Interviewer: What surface does this minibinder cover?

Designer: It sits on a (2Fe-2S) ferredoxin domain-containing protein from Nitrobacteraceae, covering a largely hydrophobic patch of strands and helix, bordered by an arginine-rich loop.

Interviewer: The target sequence is: MVSPSVVIARPRRASPVLVCKKCLSRVADGKALRKALKAELKRRGAAQHIKPPRLVQTGCLGICPKRAAVIAGATTLSRGEFLLAADAEAAIAAAGMLMPDR

The starting binder, 65 residues long, is: SPTYQVTVNGIRISFDKLEDAALFAASAINLGLPIELKVVNGSKKDEEEFEDEVLRDAGLKPDDS

Backbone model:
Amino acid sequence: MVSPSVVIARPRRASPVLVCKKCLSRVADGKALRKALKAELKRRGAAQHIKPPRLVQTGCLGICPKRAAVIAGATTLSRGEFLLAADAEAAIAAAGMLMPDR
Amino acid sequence: SPTYQVTVNGIRISFDKLEDAALFAASAINLGLPIELKVVNGSKKDEEEFEDEVLRDAGLKPDDS
């Protein structure tokens, strides 16, 4: 049932952030890294007044470091780049690169 | 339920939600990346819906229906 006099608009969610599941499992504290990454994406979404991107765990992204999580988004892939994060602090920095301040 | 796949730079990325797959694919299109769309465990109607949503999200199909 749609009211013709009221239009419902929802802000679009930012494009998903990808993280290689296998690479994440090889990092010493992958749970902390993943949680920090997700939390920072959420914080930045709120600060920018958009729905935060979902964090999607993927298969191999074509680069397989032994001690770092591989993180990507549409923007990094358009530049042929991958963000490598070995810990939670680096993952927070990666989120900032994916969702820079305006 | 269907799985939505977007292939970019030879990398097949699987999404369990249409919204996520379509947003990613549309972003890739608008950044000039060649992409391929596929639906696994879905009907032809699911494929059409996925393609339409990607086009709408990319600004290549009107959403005034």
């Amino acid at each position: 049932m749609v009211s013709p006099s009221v239009v419902i608009a929802r802000p679009r969610r930012a494009s998903p952030v990808l993280v290689c599941k296998k690479c994440l499992s090889r990092v010493a504290d992958g749970k902390a890294l993943r949680k920090a990454l997700k939390a920072e994406l959420k914080r930045r979404g709120a600060a920018q007044h958009i729905k935060p991107p979902r964090l999607v765990q993927t298969g191999c992204l074509g680069i397989c470091p032994k001690r770092a999580a591989v993180i990507a988004g549409a923007t990094t892939l358009s530049r042929g780049e991958f963000l490598l994060a070995a810990d939670a602090e680096a993952a927070i920095a990666a989120a900032g690169m994916l969702m820079p301040d305006r | 339920s269907p799985t939505y796949q977007v292939t970019v730079n030879g990398i097949r990325i699987s999404f369990d939600k249409l919204e996520d797959a379509a947003l990613f694919a549309a972003s890739a299109i608008n950044l000039g990346l060649p992409i391929e769309l596929k639906v696994v465990n879905g009907s032809k109607k699911d494929e059409e819906e996925f393609e339409d949503e990607v086009l709408r999200d990319a600004g290549l199909k009107p959403d005034d229906s």

What kind of evidence do we have?

Designer: Every structure and binding effect here comes from computation, not measurement. Each trial mutates the best design so far, the incumbent, and is compared with it.

Interviewer: What happens with F24W and L31F?

Designer: Predicted affinity decreases. In the binder's first helix, Phe24 nestles among the target's Pro16, Leu18, Ala74 and Leu77, while Leu31 meets target Ala74, Thr75 and Ser78. The larger replacements may crowd this surface, but the variant cannot be placed reliably, and neither mutation can be singled out.

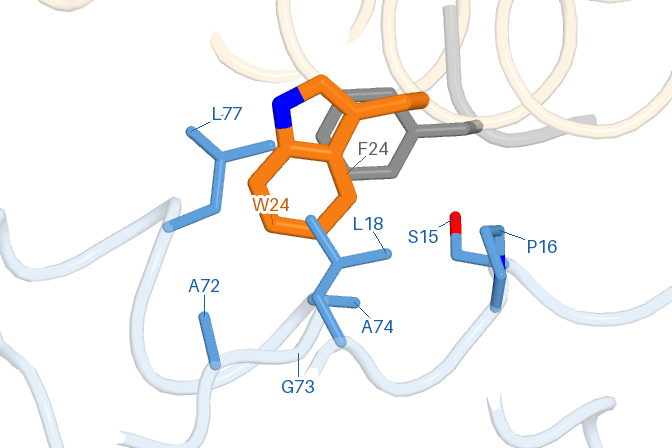
F24W, with the old side chain gray, the new one orange, and target residues including Pro16, Leu18 and Leu77 blue. These views use one predicted model apiece and draw its polar contacts as dashes; only those that persist from model to model count as bonds in the text.

Interviewer: And F15H with R56M?

Designer: The modelled interaction gets much weaker. Binder Phe15, on the second strand, lies against target Pro16, Leu18 and Val56, whereas binder Arg56 has no stable contact. The new pose is uncertain, but a polar histidine plausibly suits that greasy patch poorly.

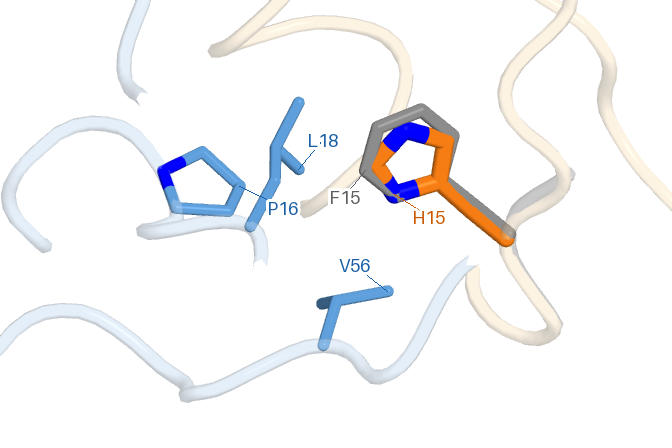
F15H, overlaid on the earlier design's pose, beside target Pro16, Leu18 and Val56.

Interviewer: What about I13V and D57I?

Designer: Predicted affinity is far lower. Valine shortens binder Ile13, which touches target Leu18 and Thr58, and isoleucine removes the charge that pairs binder Asp57 with target Arg12. Either loss could matter, and there is no dependable pose to distinguish them.

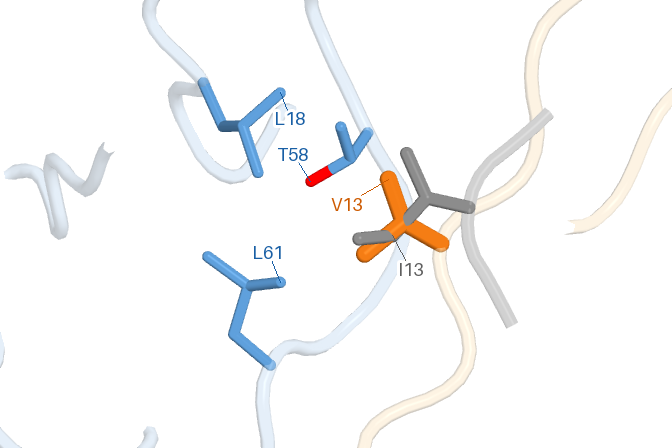
I13V beside target Leu18, Thr58 and Leu61.

Interviewer: How do S27H and N30L fare?

Designer: Predicted affinity increases, and this becomes the incumbent. On the binder's first helix, Ser27 only grazes target Ser15 and Ala74, and Asn30 has no lasting partner. His27 reaches the target's loop, resting against Pro11, Ala14 and Ser15 and hydrogen bonding to the backbone of Arg13 and Ser15. Binder Leu30 adds nonpolar contact with target Pro11, so both mutations may contribute.

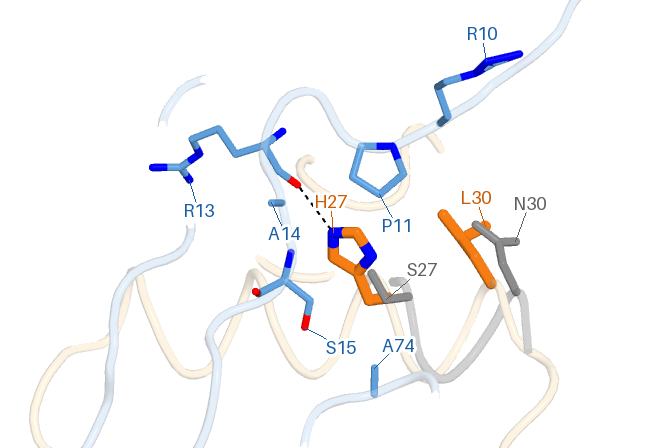
S27H and N30L with target residues including Pro11, Arg13, Ala14 and Ser15.

Interviewer: What do Q5E and E19D do?

Designer: They are predicted to stabilize the complex, and both are kept. Binder position 5 makes no regular contact either way, and shortening Glu19 loses its salt bridge to target Arg13 in this model. Elsewhere, binder Ser14 gains a backbone hydrogen bond with target Gly59, while binder Asp20 stops leaning on target Arg54. These mixed changes do not clearly explain the gain.

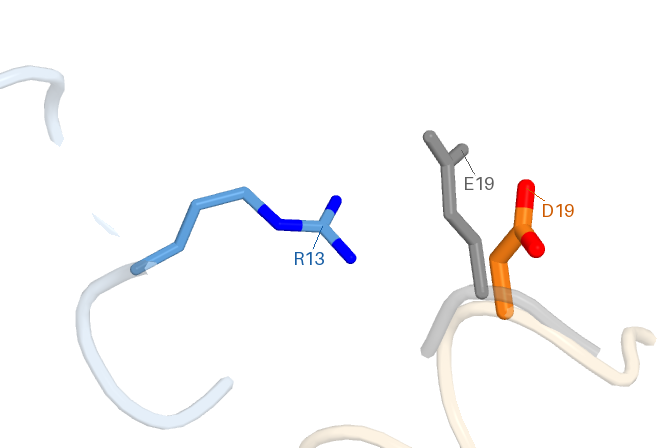
E19D beside target Arg13.

Interviewer: And L18M with P34S?

Designer: Predicted affinity is higher, so both join the incumbent. Binder position 18 is in the first helix and 34 in a loop. Neither engages the target before or after, so contacts offer no explanation. In this incumbent's model, binder Asp19 does form a salt bridge with target Arg13.

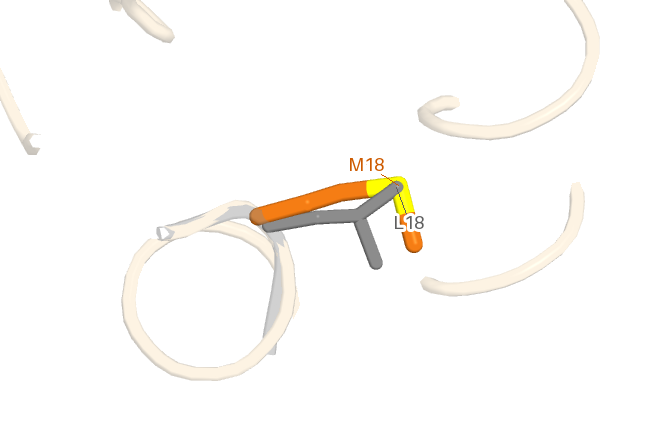
L18M, with no target residue near enough to be drawn.

Interviewer: What comes of L23D and F24L?

Designer: Predicted affinity decreases sharply. Binder Asp23 keeps leucine's contacts with target Arg13 and Pro16 and adds salt bridges to Arg13 and Arg54. However, binder Leu24 no longer reaches target Pro16, and binder Asp19 loses its bridge. The new charge pairs may not repay the lost hydrophobic contact and the cost of stripping water from aspartate.

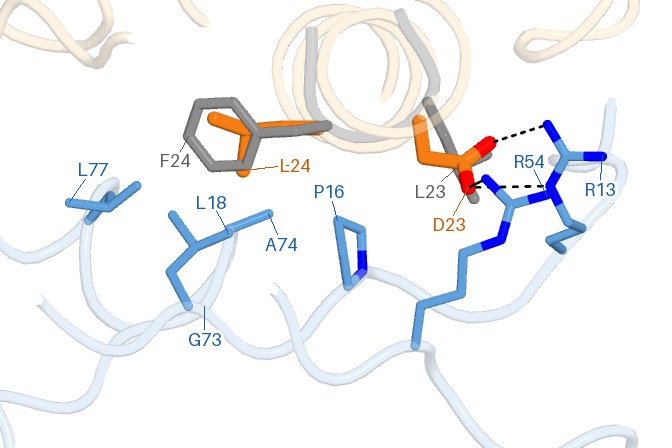
L23D and F24L with target residues including Arg13, Pro16, Leu18 and Arg54.

Interviewer: How about F24I with I29L?

Designer: The modelled interaction gets weaker. Binder Ile24 touches the same target residues as phenylalanine, position 29 stays off the interface, and binder His27 gains contact with target Ala74. Perhaps a smaller, branched side chain fills the site less well than a flat ring, even with the same neighbors.

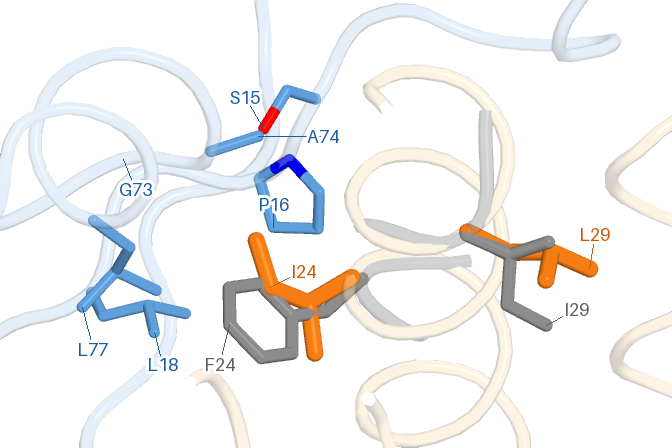
F24I and I29L with target residues including Pro16, Leu18, Ala74 and Leu77.

Interviewer: And F24I paired with K38R?

Designer: This pair is predicted to destabilize the complex greatly. Binder Ile24 again keeps its neighbors, and position 38, on the third strand, has no target partner. The salt bridge from binder Asp16 to target Lys21 disappears, which may add to the loss.

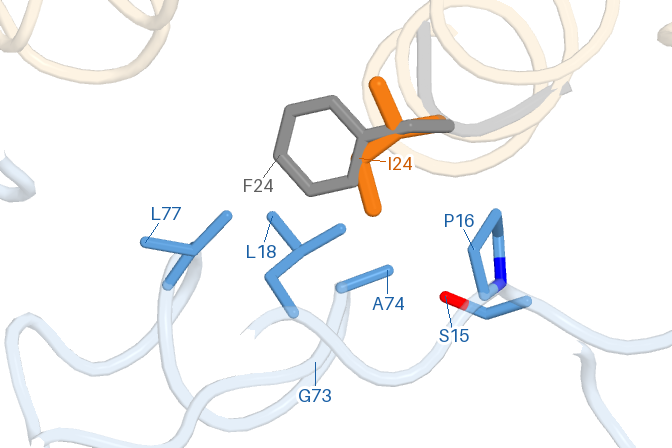
F24I amid target residues including Pro16, Leu18 and Leu77.

Interviewer: What if F24I comes with E51K?

Designer: Predicted affinity is lower. Binder position 24 retains its contacts, and 51, on the second helix, has none that persist. Binder Ile13 picks up target Leu77 and binder His27 picks up target Ala74, but binder Arg56 now sits near target Arg12, where like charges could repel.

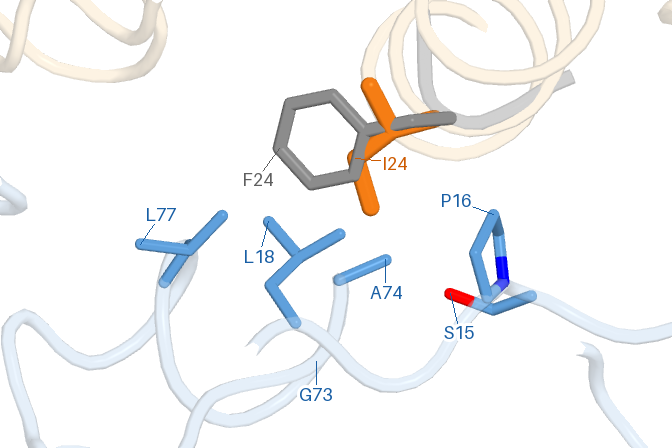
F24I with target residues including Leu18, Ala74 and Leu77.

Interviewer: What is the result of S14T and E48R?

Designer: Predicted affinity is about the same, and the incumbent stays. Binder Thr14 preserves the hydrogen bond to target Gly59, which runs between backbones and so needs no particular side chain. Binder position 48 remains uninvolved, and Asp19 loses its bridge to target Arg13 at no evident cost.

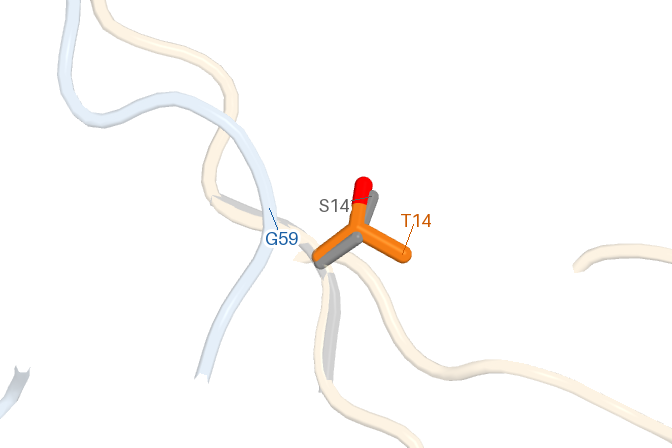
S14T beside target Gly59.

Interviewer: And S14T with F24I?

Designer: Predicted affinity decreases. Both positions keep their partners, and binder Ile13 and His27 again gain contacts with target Leu77 and Ala74, respectively. Since S14T appears tolerated in the previous trial, the missing aromatic ring is the likelier cause.

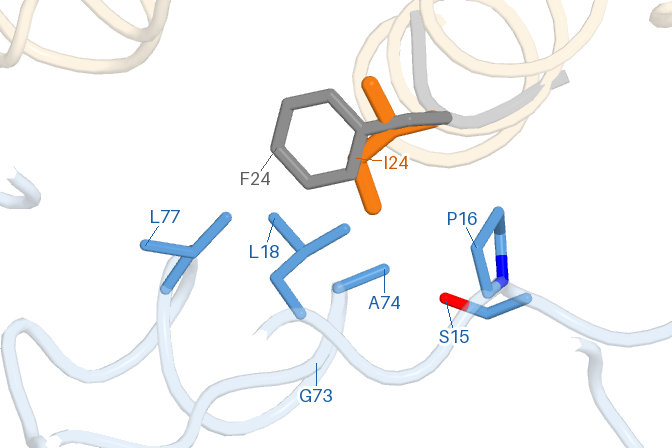
F24I near target residues including Pro16, Leu18 and Ala74.

Interviewer: How does S14T do with H27G?

Designer: The modelled interaction becomes far weaker. Binder Thr14 holds its backbone bond, but Gly27 merely brushes target Ser15 and Ala74, giving up histidine's fit against the loop and its hydrogen bonds. Binder Leu30 also loses target Arg10, and binder Asp19 loses target Arg13. This suggests that His27 anchors the target's loop, although glycine may also loosen the binder's helix.

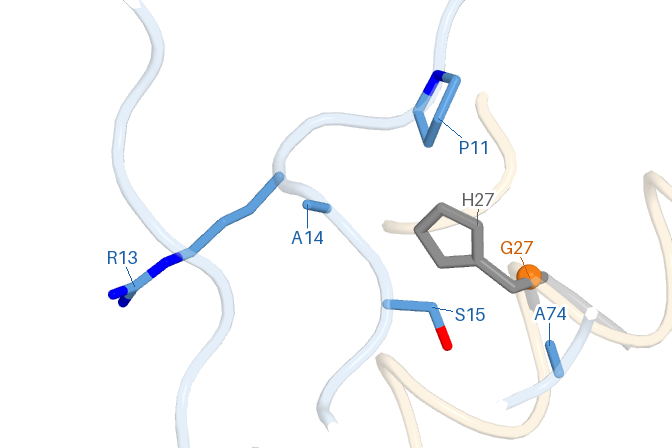
H27G with target Pro11, Arg13, Ala14, Ser15 and Ala74.

Interviewer: What about S14T and V40I?

Designer: Predicted affinity is essentially unchanged, so neither is carried forward. Binder Thr14 adds a further hydrogen bond to the backbone of target Gly59, while position 40, on the third strand, stays out of contact. The extra bond may simply replace one with water.

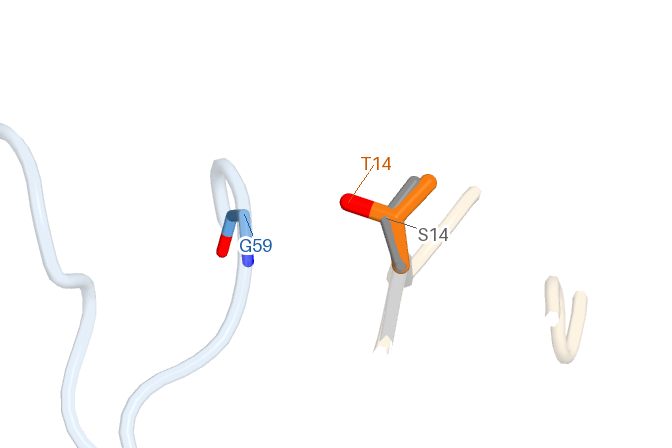
S14T next to target Gly59.

Interviewer: What follows from N9Y and L31I?

Designer: They are predicted to destabilize the complex. Asn9, in a binder loop, hydrogen bonds to the backbone of target Leu77, whereas tyrosine only skims Leu77 and Ser78. Binder Ile31 still meets target Ala74. The lost bond is a plausible cause, though isoleucine is also less suited to a helix than leucine.

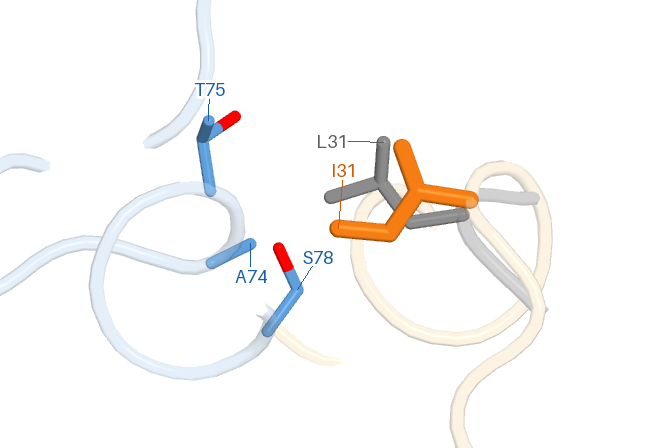
L31I beside target Ala74, Thr75 and Ser78.

Interviewer: And F24I with K61Q?

Designer: Predicted affinity is much lower. Binder Ile24 keeps the same partners, and loop position 61 has no consistent contact before or after. The direction matches the other F24I trials, but the contacts do not account for the size.

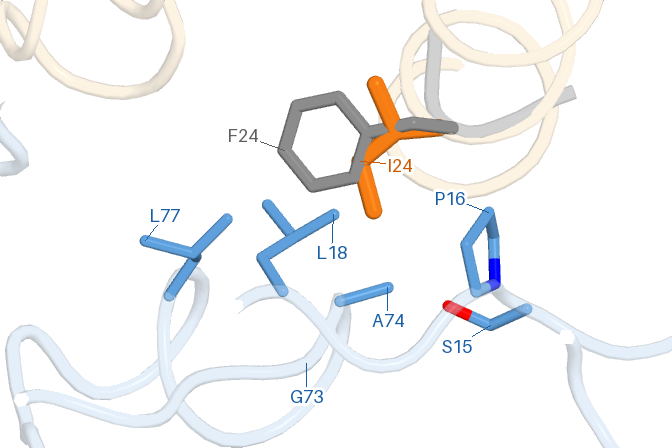
F24I with target residues including Pro16, Ala74 and Leu77.

Interviewer: How do L23D and D57N turn out?

Designer: The modelled interaction weakens greatly. Binder Asp23 gains a salt bridge to target Arg13, but binder positions 19 and 57 lose theirs. Asn57 retains the backbone bond with target Arg12 and adds another hydrogen bond to it. Phe24 is intact here, so the cost may come from placing a charge against target Pro16, neutralizing binder Asp57, or both.

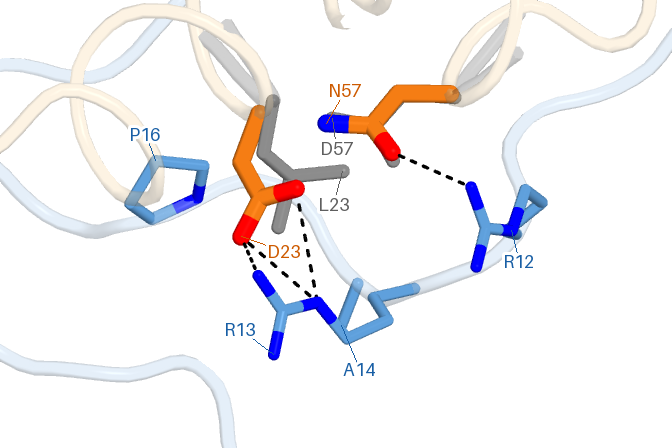
L23D and D57N with target Arg12, Arg13, Ala14 and Pro16.

Interviewer: What happens with A58I and D63Q?

Designer: Predicted affinity holds roughly level, and the incumbent remains. Binder Ala58 has only glancing contact with the target's loop, and Ile58 gains a backbone hydrogen bond with Arg10 there. Meanwhile, binder Gln63 gives up aspartate's salt bridge to target Arg12, and binder Asp19 loses its bridge to target Arg13. The effects may cancel, or each may be small.

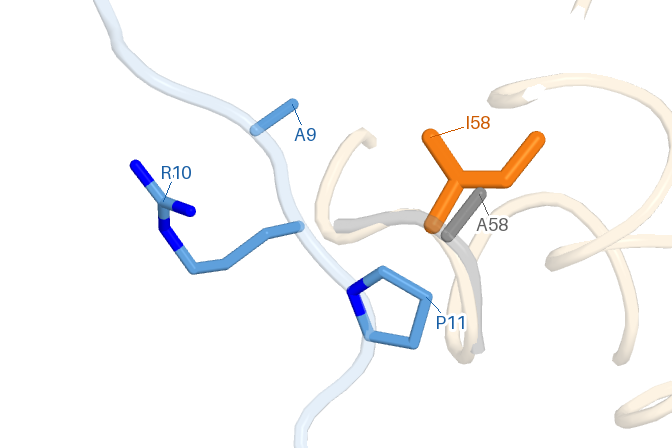
A58I beside target Ala9, Arg10 and Pro11.

Interviewer: Which design is best overall?

Designer: The one carrying S27H, N30L, Q5E, E19D, L18M and P34S. Its predicted affinity is far higher than the starting binder's, and its interface is modelled with confidence. Its sequence is: SPTYEVTVNGIRISFDKMDDAALFAAHAILLGLSIELKVVNGSKKDEEEFEDEVLRDAGLKPDDS

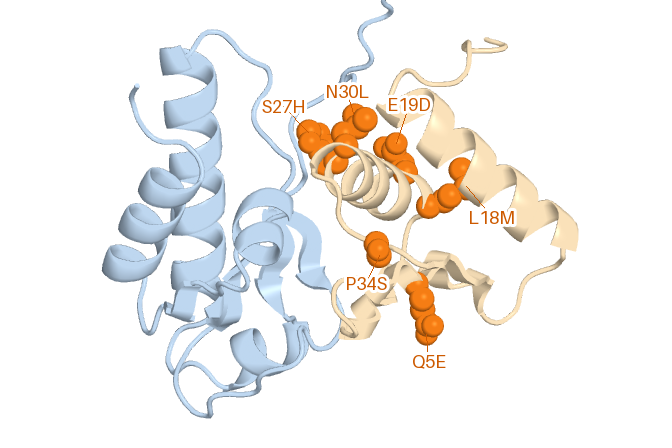
The whole final complex, with the target pale blue, the binder pale orange, and side chains that differ from the start as orange spheres.

Interviewer: So what does this target want from a binder?

Designer: The predictions favor a hydrophobic center, with binder Ile13, Phe15 and Phe24 covering target Leu18 and its surroundings. Support is firmest for phenylalanine at 24: every variant with tryptophan, leucine or isoleucine there has lower predicted affinity, although each carries a second mutation. Along the target's loop, they favor binder His27, a ring that can also hydrogen bond to backbone, flanked by nonpolar Leu23 and Leu30.

At the rim, the favored design keeps binder Asn9 bonded to the backbone of target Leu77 and acidic binder Asp57 paired with target Arg13, while binder position 14 appears to accept serine or threonine. The predictions argue against glycine at 27 and, less directly, histidine at 15 or aspartate at 23. Above all, they discourage giving up well-fitted nonpolar contact for extra salt bridges, however inviting the target's arginines look.